Engineer: The target is the flavodoxin-like domain of NADPH–cytochrome P450 reductase from Saccharomyces cerevisiae.

Target sequence: YLVLYASQTGTAEDYAKKFSKELVAKFNLNVMCADVENYDFESLNDVPVIVSIFISTYGEGDFPDGAVNFEDFICNAEAGALSNLRYNMFGLGNSTYEFFNGAAKKAEKHLSAAGAIRLGKLGEADDGAGTTDEDYMAWKDSIL

Starting minibinder: GLTMAEKMAQLRGQIAGMDLMDVITSAQYILADALHRLRRETRGLSRRERRRREQELRAEFRRMYRALLAEHARIMARKAAERGA

Here is the predicted structure of the unmutated complex.
Amino acid sequence: YLVLYASQTGTAEDYAKKFSKELVAKFNLNVMCADVENYDFESLNDVPVIVSIFISTYGEGDFPDGAVNFEDFICNAEAGALSNLRYNMFGLGNSTYEFFNGAAKKAEKHLSAAGAIRLGKLGEADDGAGTTDEDYMAWKDSIL
Amino acid sequence: GLTMAEKMAQLRGQIAGMDLMDVITSAQYILADALHRLRRETRGLSRRERRRREQELRAEFRRMYRALLAEHARIMARKAAERGA
């Protein structure tokens, strides 16, 4: 099981690590948790593992500054390039900004266009409502 | 120290005794270390040149990584056939 995060301030990283620990504790899975920019994301289609993606939104719906290479890859991926990828995703956002969870929504759009299959619903945390932890728990329960 | 390519070659010699996730994790730490070094060495370069050099490093890693995974899969398939015999 692979858990990837794209974090600006560490919140997505914290939830990714929390999720990884729960997978180990509850299911005895062998789990790797990594920053997406330190992982060979161009080989995601070649590994027979389920991937969880934790991604925060910044600016005008932008990816974290530290995830530009990952963004370039998925934006330019050809149709079918990720047809073997099975993933779920939890977005961290704030509804007081114009582009709520824009990075997660852009990532899902590009991953889907590349042939990836999302398992379950897209998670959408809202720090503006103060419900991020509750949103995480609901999403986690829906996909596990 | 060893280069990324040399570390990957050492790992390739060890994969017969490893499960898939251990192979993935070990290889990806080699990449992460190489990326950290590259980012330090290129701090004086333009954003465009830094991204180009990073993309080149990732392409080199990706070739070696794909070969490593394919070899590990062949090894695991052979072991499974031996246990089924």

Analyst: However plausible they look, the structures and binding effects here are all computed, not measured.

Engineer: The first mutant is Leu35Tyr+Phe61Arg. Binder Leu35, in helix 2, rests against target Asn38, and Phe61, in helix 3, against target Asp40. Is the predicted effect on affinity enhancing, neutral or detrimental?

Analyst: Strongly detrimental, so the starting design remains the parent sequence. The mutant has no reliable placement on the target. Tyrosine may crowd Asn38, or arginine may be a poor substitute for a flat ring despite the nearby acid, but the two effects cannot be separated.

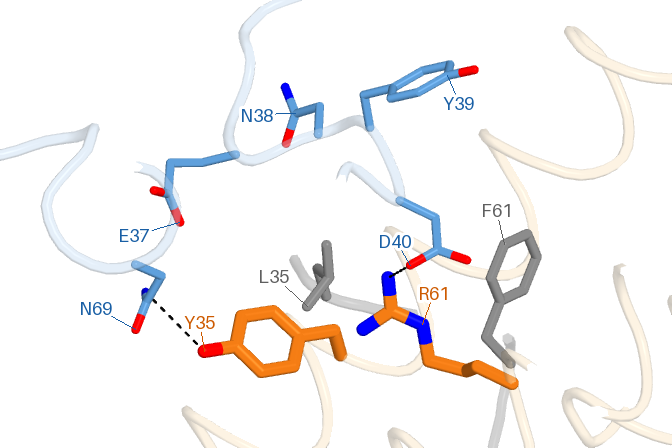
Leu35Tyr+Phe61Arg near target Asn38, Tyr39 and Asp40, with old side chains gray, new ones orange and target residues blue. Here and below, any dashes link polar atoms that lie close in one sampled model; some don't hold up in repeat predictions, and the text doesn't count them.

Engineer: Binder Leu31, in helix 2, touches target Tyr39 and Asp40, while Glu54, in helix 3, sits near the like charge of target Glu37. Is Leu31Gln+Glu54Ser predicted to gain affinity?

Analyst: No, predicted affinity falls sharply, and the pair is dropped. No dependable binding arrangement emerges. Removing a repulsion should help in principle, so I suspect the loss of leucine's nonpolar packing, though neither replacement is isolated.

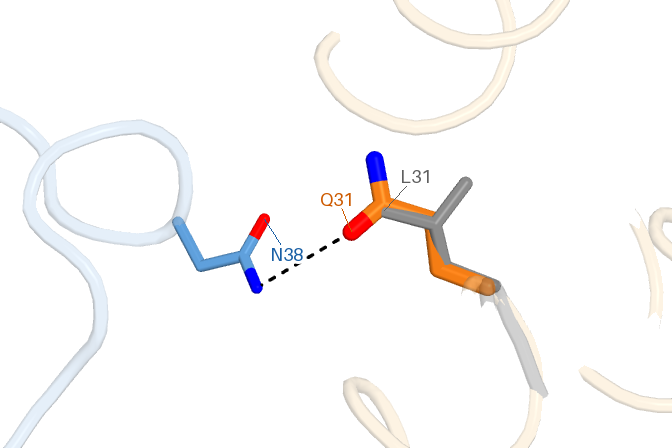
Leu31Gln near target Asn38, with the old binder superimposed on the new pose.

Engineer: Binder Gly84, at the end of helix 3, makes no lasting target contact. With Gly84Ala, would the binder be expected to hold on more firmly?

Analyst: No, about as firmly as before, so glycine stays. Alanine generally suits a helix, but it doesn't engage the target either.

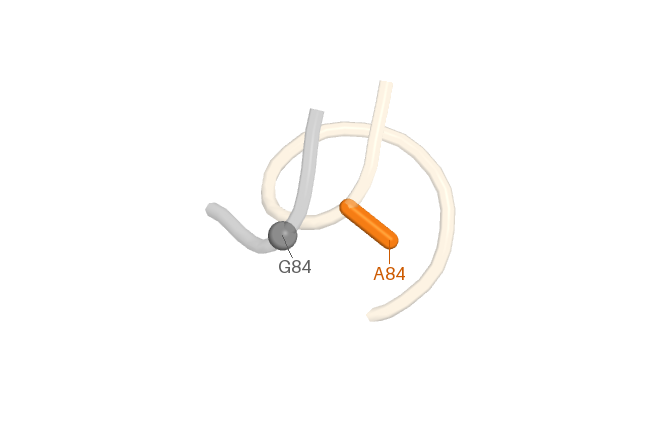
Gly84Ala, with no target residue near enough to show.

Engineer: Binder Tyr65, in helix 3, lies against target Ser43. How would you classify the predicted effect of Tyr65Phe?

Analyst: Strongly enhancing, and this mutant becomes the parent sequence. Phe65 keeps the Ser43 contact and also reaches target Val47. Without the hydroxyl, which is costly to bury unless it finds a partner, the ring probably settles more easily against the nonpolar valine.

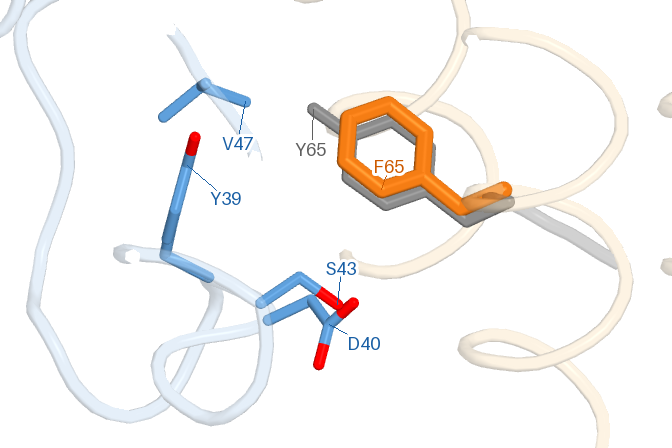
Tyr65Phe among target Tyr39, Asp40, Ser43 and Val47.

Engineer: Binder Ala16, in a loop, and Thr42, in helix 2, have no persistent target partners. Does Ala16Pro+Thr42Gly improve computed affinity?

Analyst: No, it is essentially unchanged, and neither is kept. Neither new residue engages the target. Elsewhere, among other shifts, binder Arg62 gains a salt bridge to target Asp40 while binder Arg58 loses one to target Glu37, so the changes may cancel.

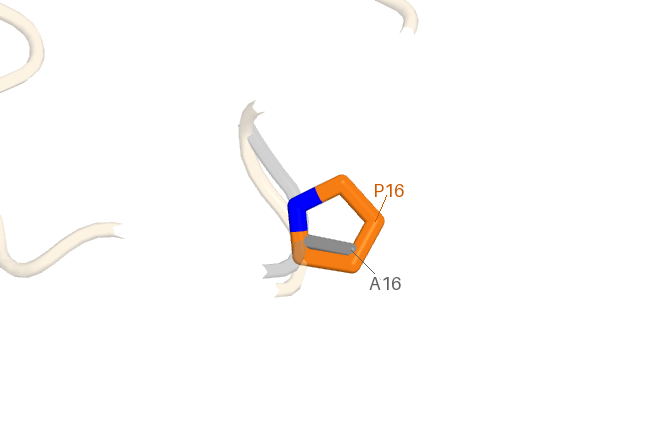
Ala16Pro, with no target residue within drawing range.

Engineer: In binder helix 2, Thr25 sits against target Met32, and His36 grazes target Asn38. Would Thr25Met+His36Lys give a firmer modelled hold?

Analyst: No, a weaker one, so the parent sequence stands. Met25 and Lys36 keep those same partners. Some contacts form elsewhere, but binder Arg62 stops touching target Asp40, and binder Arg66 loses its hydrogen bond to the backbone of target Glu42. The replacements may nudge helix 3 out of position.

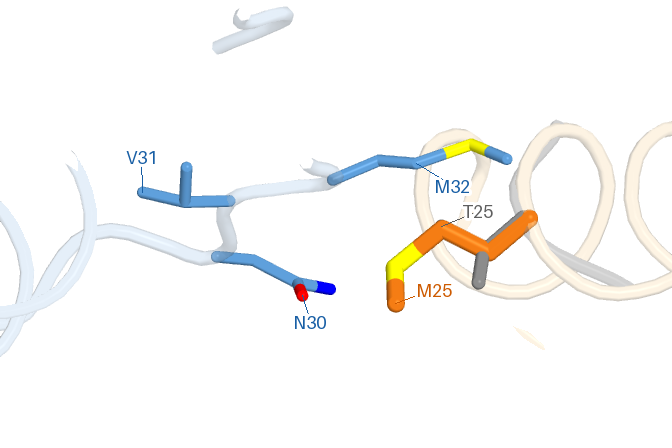
Thr25Met beside target Asn30, Val31 and Met32.

Engineer: Asp19Ser+Thr25Met again replaces the threonine facing target Met32, along with a binder loop aspartate that brushes target Asn30. Is it enhancing, neutral or detrimental?

Analyst: Detrimental to predicted affinity, and it is discarded. Ser19 still only brushes Asn30, while Met25 touches target Val31 as well as Met32. The same Arg62 and Arg66 contacts disappear from the binder. The recurrence suggests methionine is too long here, although it is never tested alone.

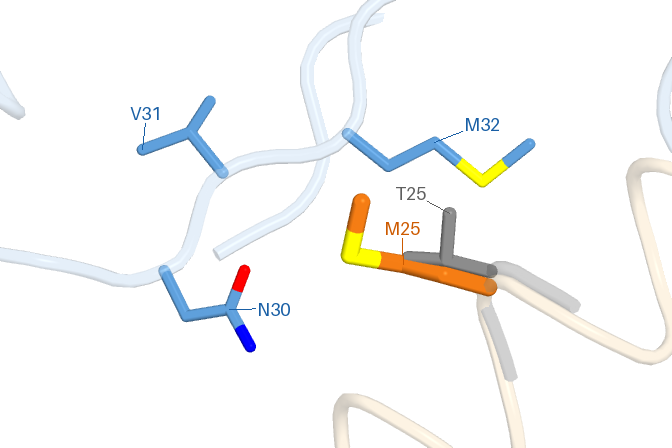
Thr25Met with target Asn30, Val31 and Met32.

Engineer: Binder Gln28, in helix 2, nestles against target Met32, Tyr39 and Asp40 and hydrogen-bonds to the Asp40 backbone. Is Gln28Tyr a gain-of-affinity replacement?

Analyst: No, it reduces predicted affinity, so glutamine stays. Tyr28 touches target Met32, Ala34, Asn38 and Tyr39 but gives up the backbone hydrogen bond. The ring's broader contact apparently cannot make up for a well-placed amide.

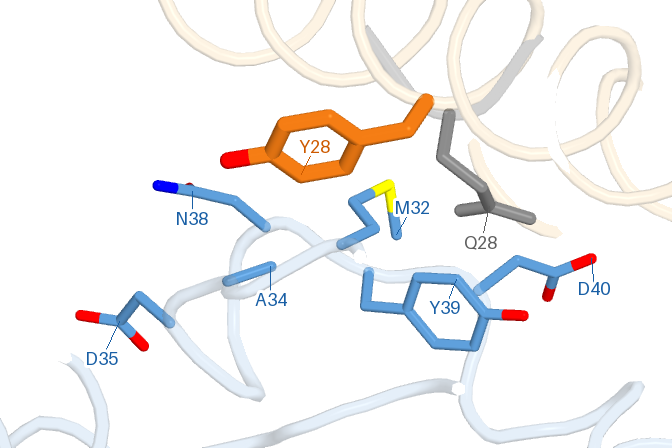
Gln28Tyr among target Met32, Ala34, Asn38, Tyr39 and Asp40.

Engineer: In binder helix 3, Gln55 has no regular target contact, while Arg62 touches target Asp40 and forms a salt bridge with Glu42. With Gln55Leu+Arg62Thr, would the binder hold on more firmly?

Analyst: Yes, slightly more firmly in the prediction, and both enter the parent sequence. Leu55 stays off the target, while Thr62 trades the salt bridge for a hydrogen bond to Asp40. Binder Glu54 also exchanges its repulsion with target Glu37 for a hydrogen bond to target Asn69. Either change could help, and this pair alone cannot assign the credit.

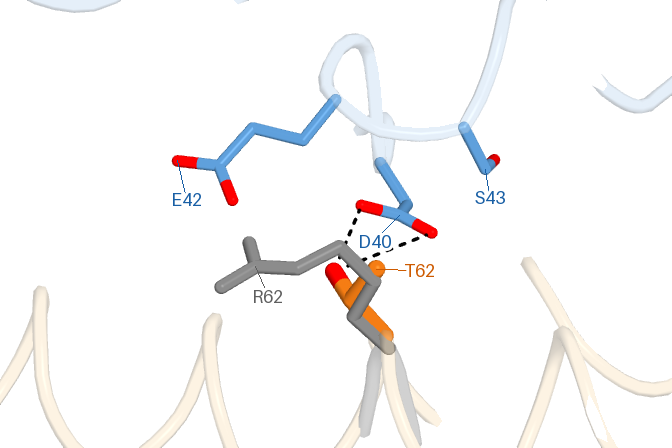
Arg62Thr beside target Asp40, Glu42 and Ser43.

Engineer: In binder helix 2, Ile24 meets target Val47, and Arg39 hydrogen-bonds to target Asn38 and the Glu37 backbone. How does Ile24Lys+Arg39Leu classify?

Analyst: As severely detrimental to predicted binding, and it is set aside. The binder's position becomes uncertain. Lysine plausibly brings a charge into a nonpolar patch, while leucine's side chain cannot supply arginine's hydrogen bonds.

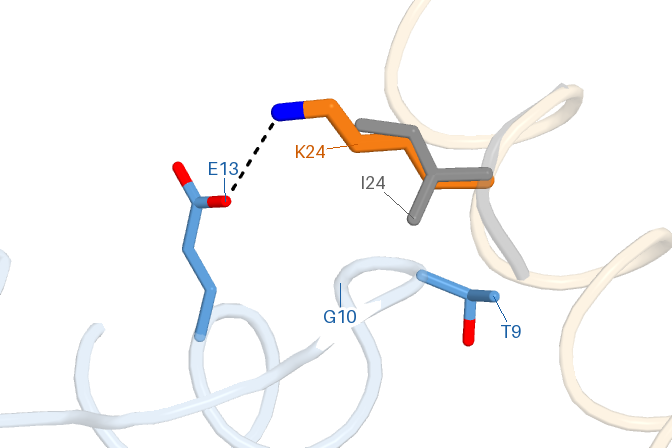
Ile24Lys with target Thr9, Gly10 and Glu13, the old binder overlaid on the new pose.

Engineer: Binder Arg50, in helix 3, has no consistent partner on the target. Does Arg50Gln raise predicted affinity?

Analyst: No, it stays about level, and arginine is retained. Glutamine finds no partner either, so this charge seems to matter little to the interface.

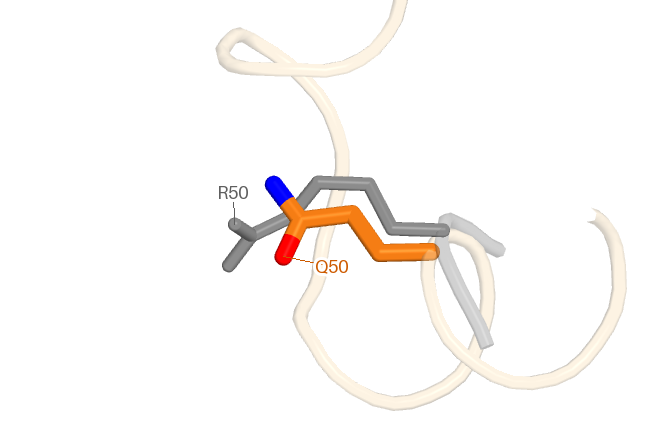
Arg50Gln, with no target residue close enough to appear.

Engineer: Binder Thr62 hydrogen-bonds to target Asp40. If Thr62Arg restores the arginine while Leu55 remains, is the expected hold firmer?

Analyst: No, slightly less firm, so threonine stays. Arg62 regains its salt bridge with target Glu42, but the Asp40 hydrogen bond goes, and binder Glu54 again lies near target Glu37. This isolates a small advantage for threonine, perhaps because a short side chain gives up less freedom on binding.

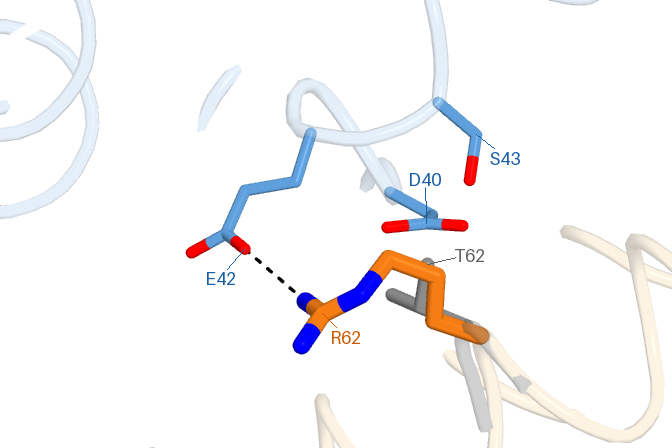
Thr62Arg near target Asp40, Glu42 and Ser43.

Engineer: Binder Gln28 and Thr62 both hydrogen-bond to target Asp40, and Gln28 also touches target Met32 and Tyr39. Is Gln28Arg+Thr62Gln enhancing, neutral or detrimental?

Analyst: Highly detrimental to computed affinity, so neither is adopted. There is no trustworthy complex from which to read contacts. Both side chains grow longer, which may disrupt the fit around Asp40 from both helices at once.

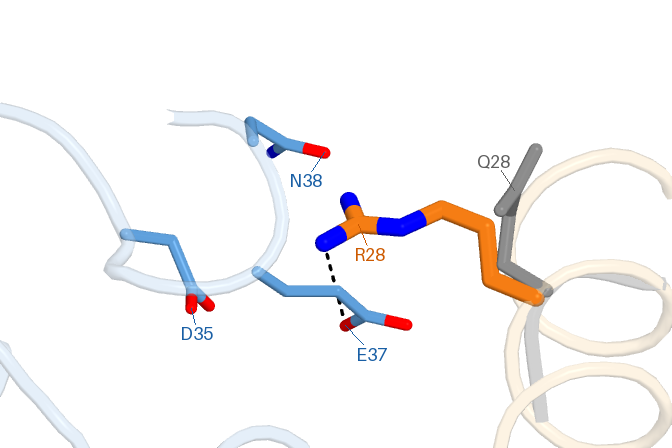
Gln28Arg with target Asp35, Glu37 and Asn38, the old binder aligned onto the new pose.

Engineer: Binder Arg58, in helix 3, hydrogen-bonds to the backbone of target Glu37 and Tyr39 and leans on Phe41. Is Arg58Ile a gain-of-affinity replacement?

Analyst: No, predicted affinity drops steeply, and Arg58 is kept. This one replacement leaves the binder without a convincing docked position. Arginine probably anchors the target loop through its backbone carbonyls, and isoleucine has neither the reach nor the side-chain donors to do so.

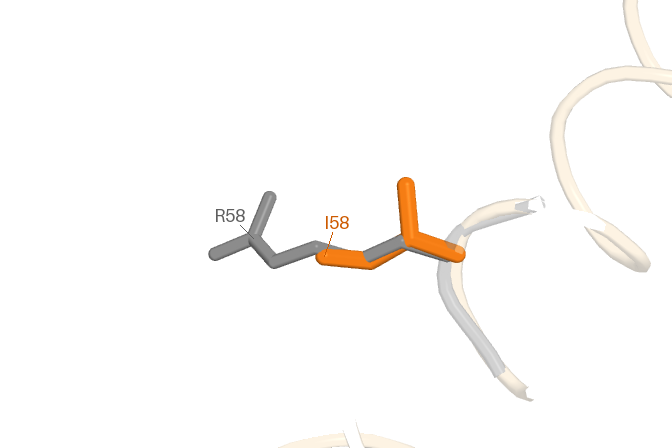
Arg58Ile, with the old binder superimposed on the new pose and no target residue near enough to draw.

Engineer: Gln28Asn shortens the binder amide that touches target Met32, Tyr39 and Asp40 and bonds to the Asp40 backbone. Would that hold the target more firmly?

Analyst: Yes, the predicted hold is firmer, and Asn28 joins the parent sequence. It no longer presses against Asp40, but keeps the backbone hydrogen bond and the Met32 and Tyr39 contacts. Binder Ile24 now reaches Tyr39 too. One less methylene likely lets helix 2 sit more snugly.

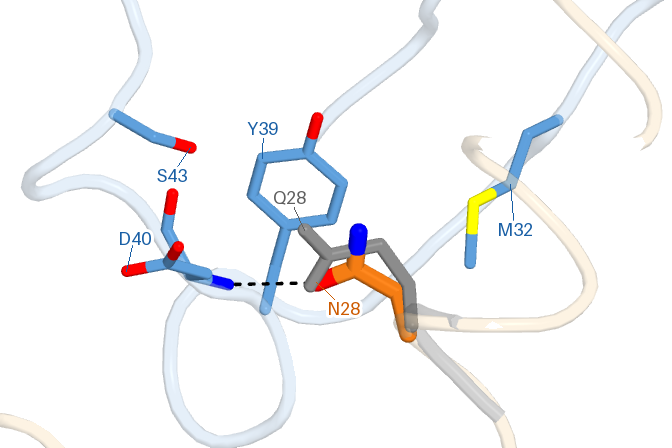
Gln28Asn among target Met32, Tyr39, Asp40 and Ser43.

Engineer: Binder Arg39, in helix 2, hydrogen-bonds to target Asn38 and the Glu37 backbone. How would you classify Arg39Asn?

Analyst: As slightly detrimental to predicted affinity, so arginine remains. Asn39 makes no lasting contact, presumably being too short, and binder Leu35 loses touch with Asn38. The mild cost hints that Ile24Lys drove the large loss with Ile24Lys+Arg39Leu, though leucine and asparagine need not behave alike.

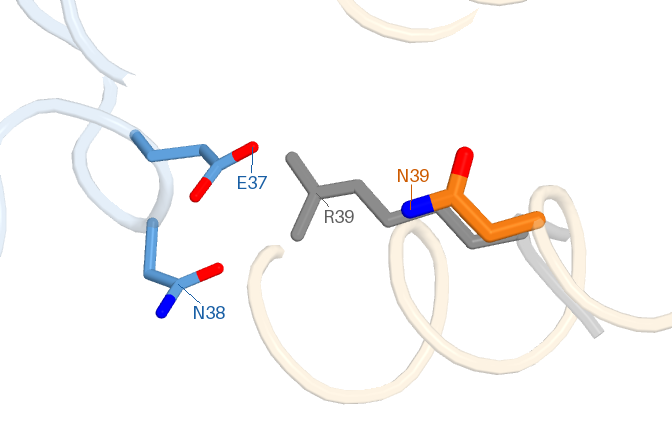
Arg39Asn beside target Glu37 and Asn38.

Engineer: Binder Thr62 now both touches and hydrogen-bonds to target Asp40. Does Thr62Lys improve modelled affinity?

Analyst: No, it lowers it, and the parent sequence is unchanged. Lys62 forms a salt bridge with target Glu42 but leaves Asp40, and binder Ile24 loses target Tyr39. As with arginine, a long cation seems to fit less well than threonine, despite the acidic surroundings.

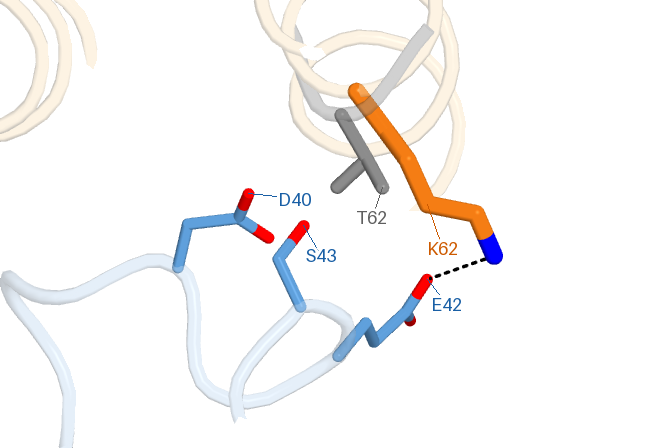
Thr62Lys near target Asp40, Glu42 and Ser43.

Engineer: Binder Asn28 contacts target Met32, Tyr39 and the Asp40 backbone, while Ala73, in helix 3, has no stable target contact. Would Asn28Gln+Ala73Pro be expected to grip more firmly?

Analyst: No, less firmly, and it is not carried forward. Gln28 keeps the backbone bond and Pro73 stays off the target, but binder Met21, Ile24 and Tyr29 lose their contacts with target Tyr1, Tyr39 and Met32, respectively. That fits the advantage of the shorter amide, though proline may also distort its helix.

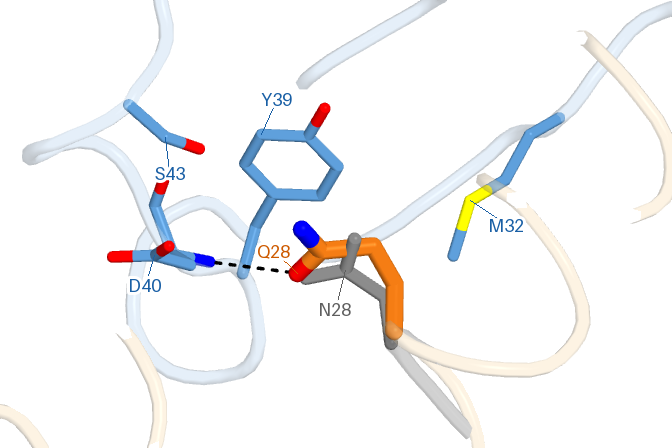
Asn28Gln among target Met32, Tyr39, Asp40 and Ser43.

Engineer: Which design comes out best overall?

Analyst: The one carrying Gln28Asn+Gln55Leu+Arg62Thr+Tyr65Phe. It is predicted to bind far better than the starting design, with a confidently modelled interface.

Its sequence: GLTMAEKMAQLRGQIAGMDLMDVITSANYILADALHRLRRETRGLSRRERRRRELELRAEFTRMFRALLAEHARIMARKAAERGA

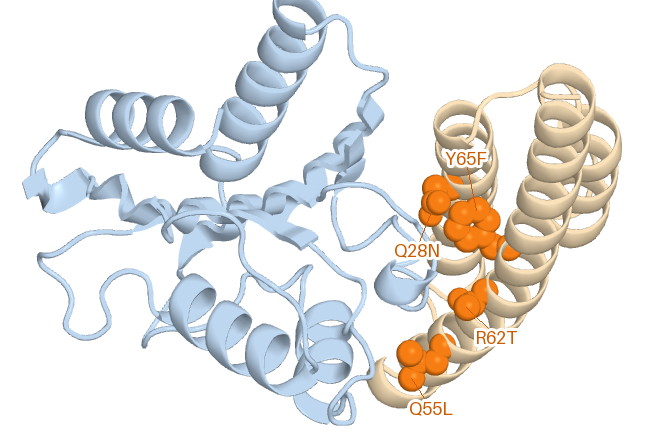
The whole final complex, with the target pale blue, the binder pale orange and side chains that differ from the start as orange spheres.

Engineer: What does this target want from a binder?

Analyst: The predictions favor two helices that grip the target loop from Glu37 to Ser43 through well-placed hydrogen bonds. On the binder, that means arginine at 58 to reach the loop backbone, a short amide at 28 for the Asp40 backbone and, more modestly, threonine at 62 and arginine at 39.

They also favor nonpolar packing around those bonds, most clearly binder Phe65 against target Val47. Binder Ile24, Leu31, Leu35 and Phe61 look worth preserving, as does a small residue at 25, though that evidence comes only from paired replacements. Changes confined to positions off the interface make little difference.

The predictions argue against a hydroxyl on the ring at 65, bulky side chains at 28, a short nonpolar residue at 58 and long cations at 62. Even on this acidic surface, an added salt bridge is not expected to pay if it displaces a close-fitting hydrogen bond.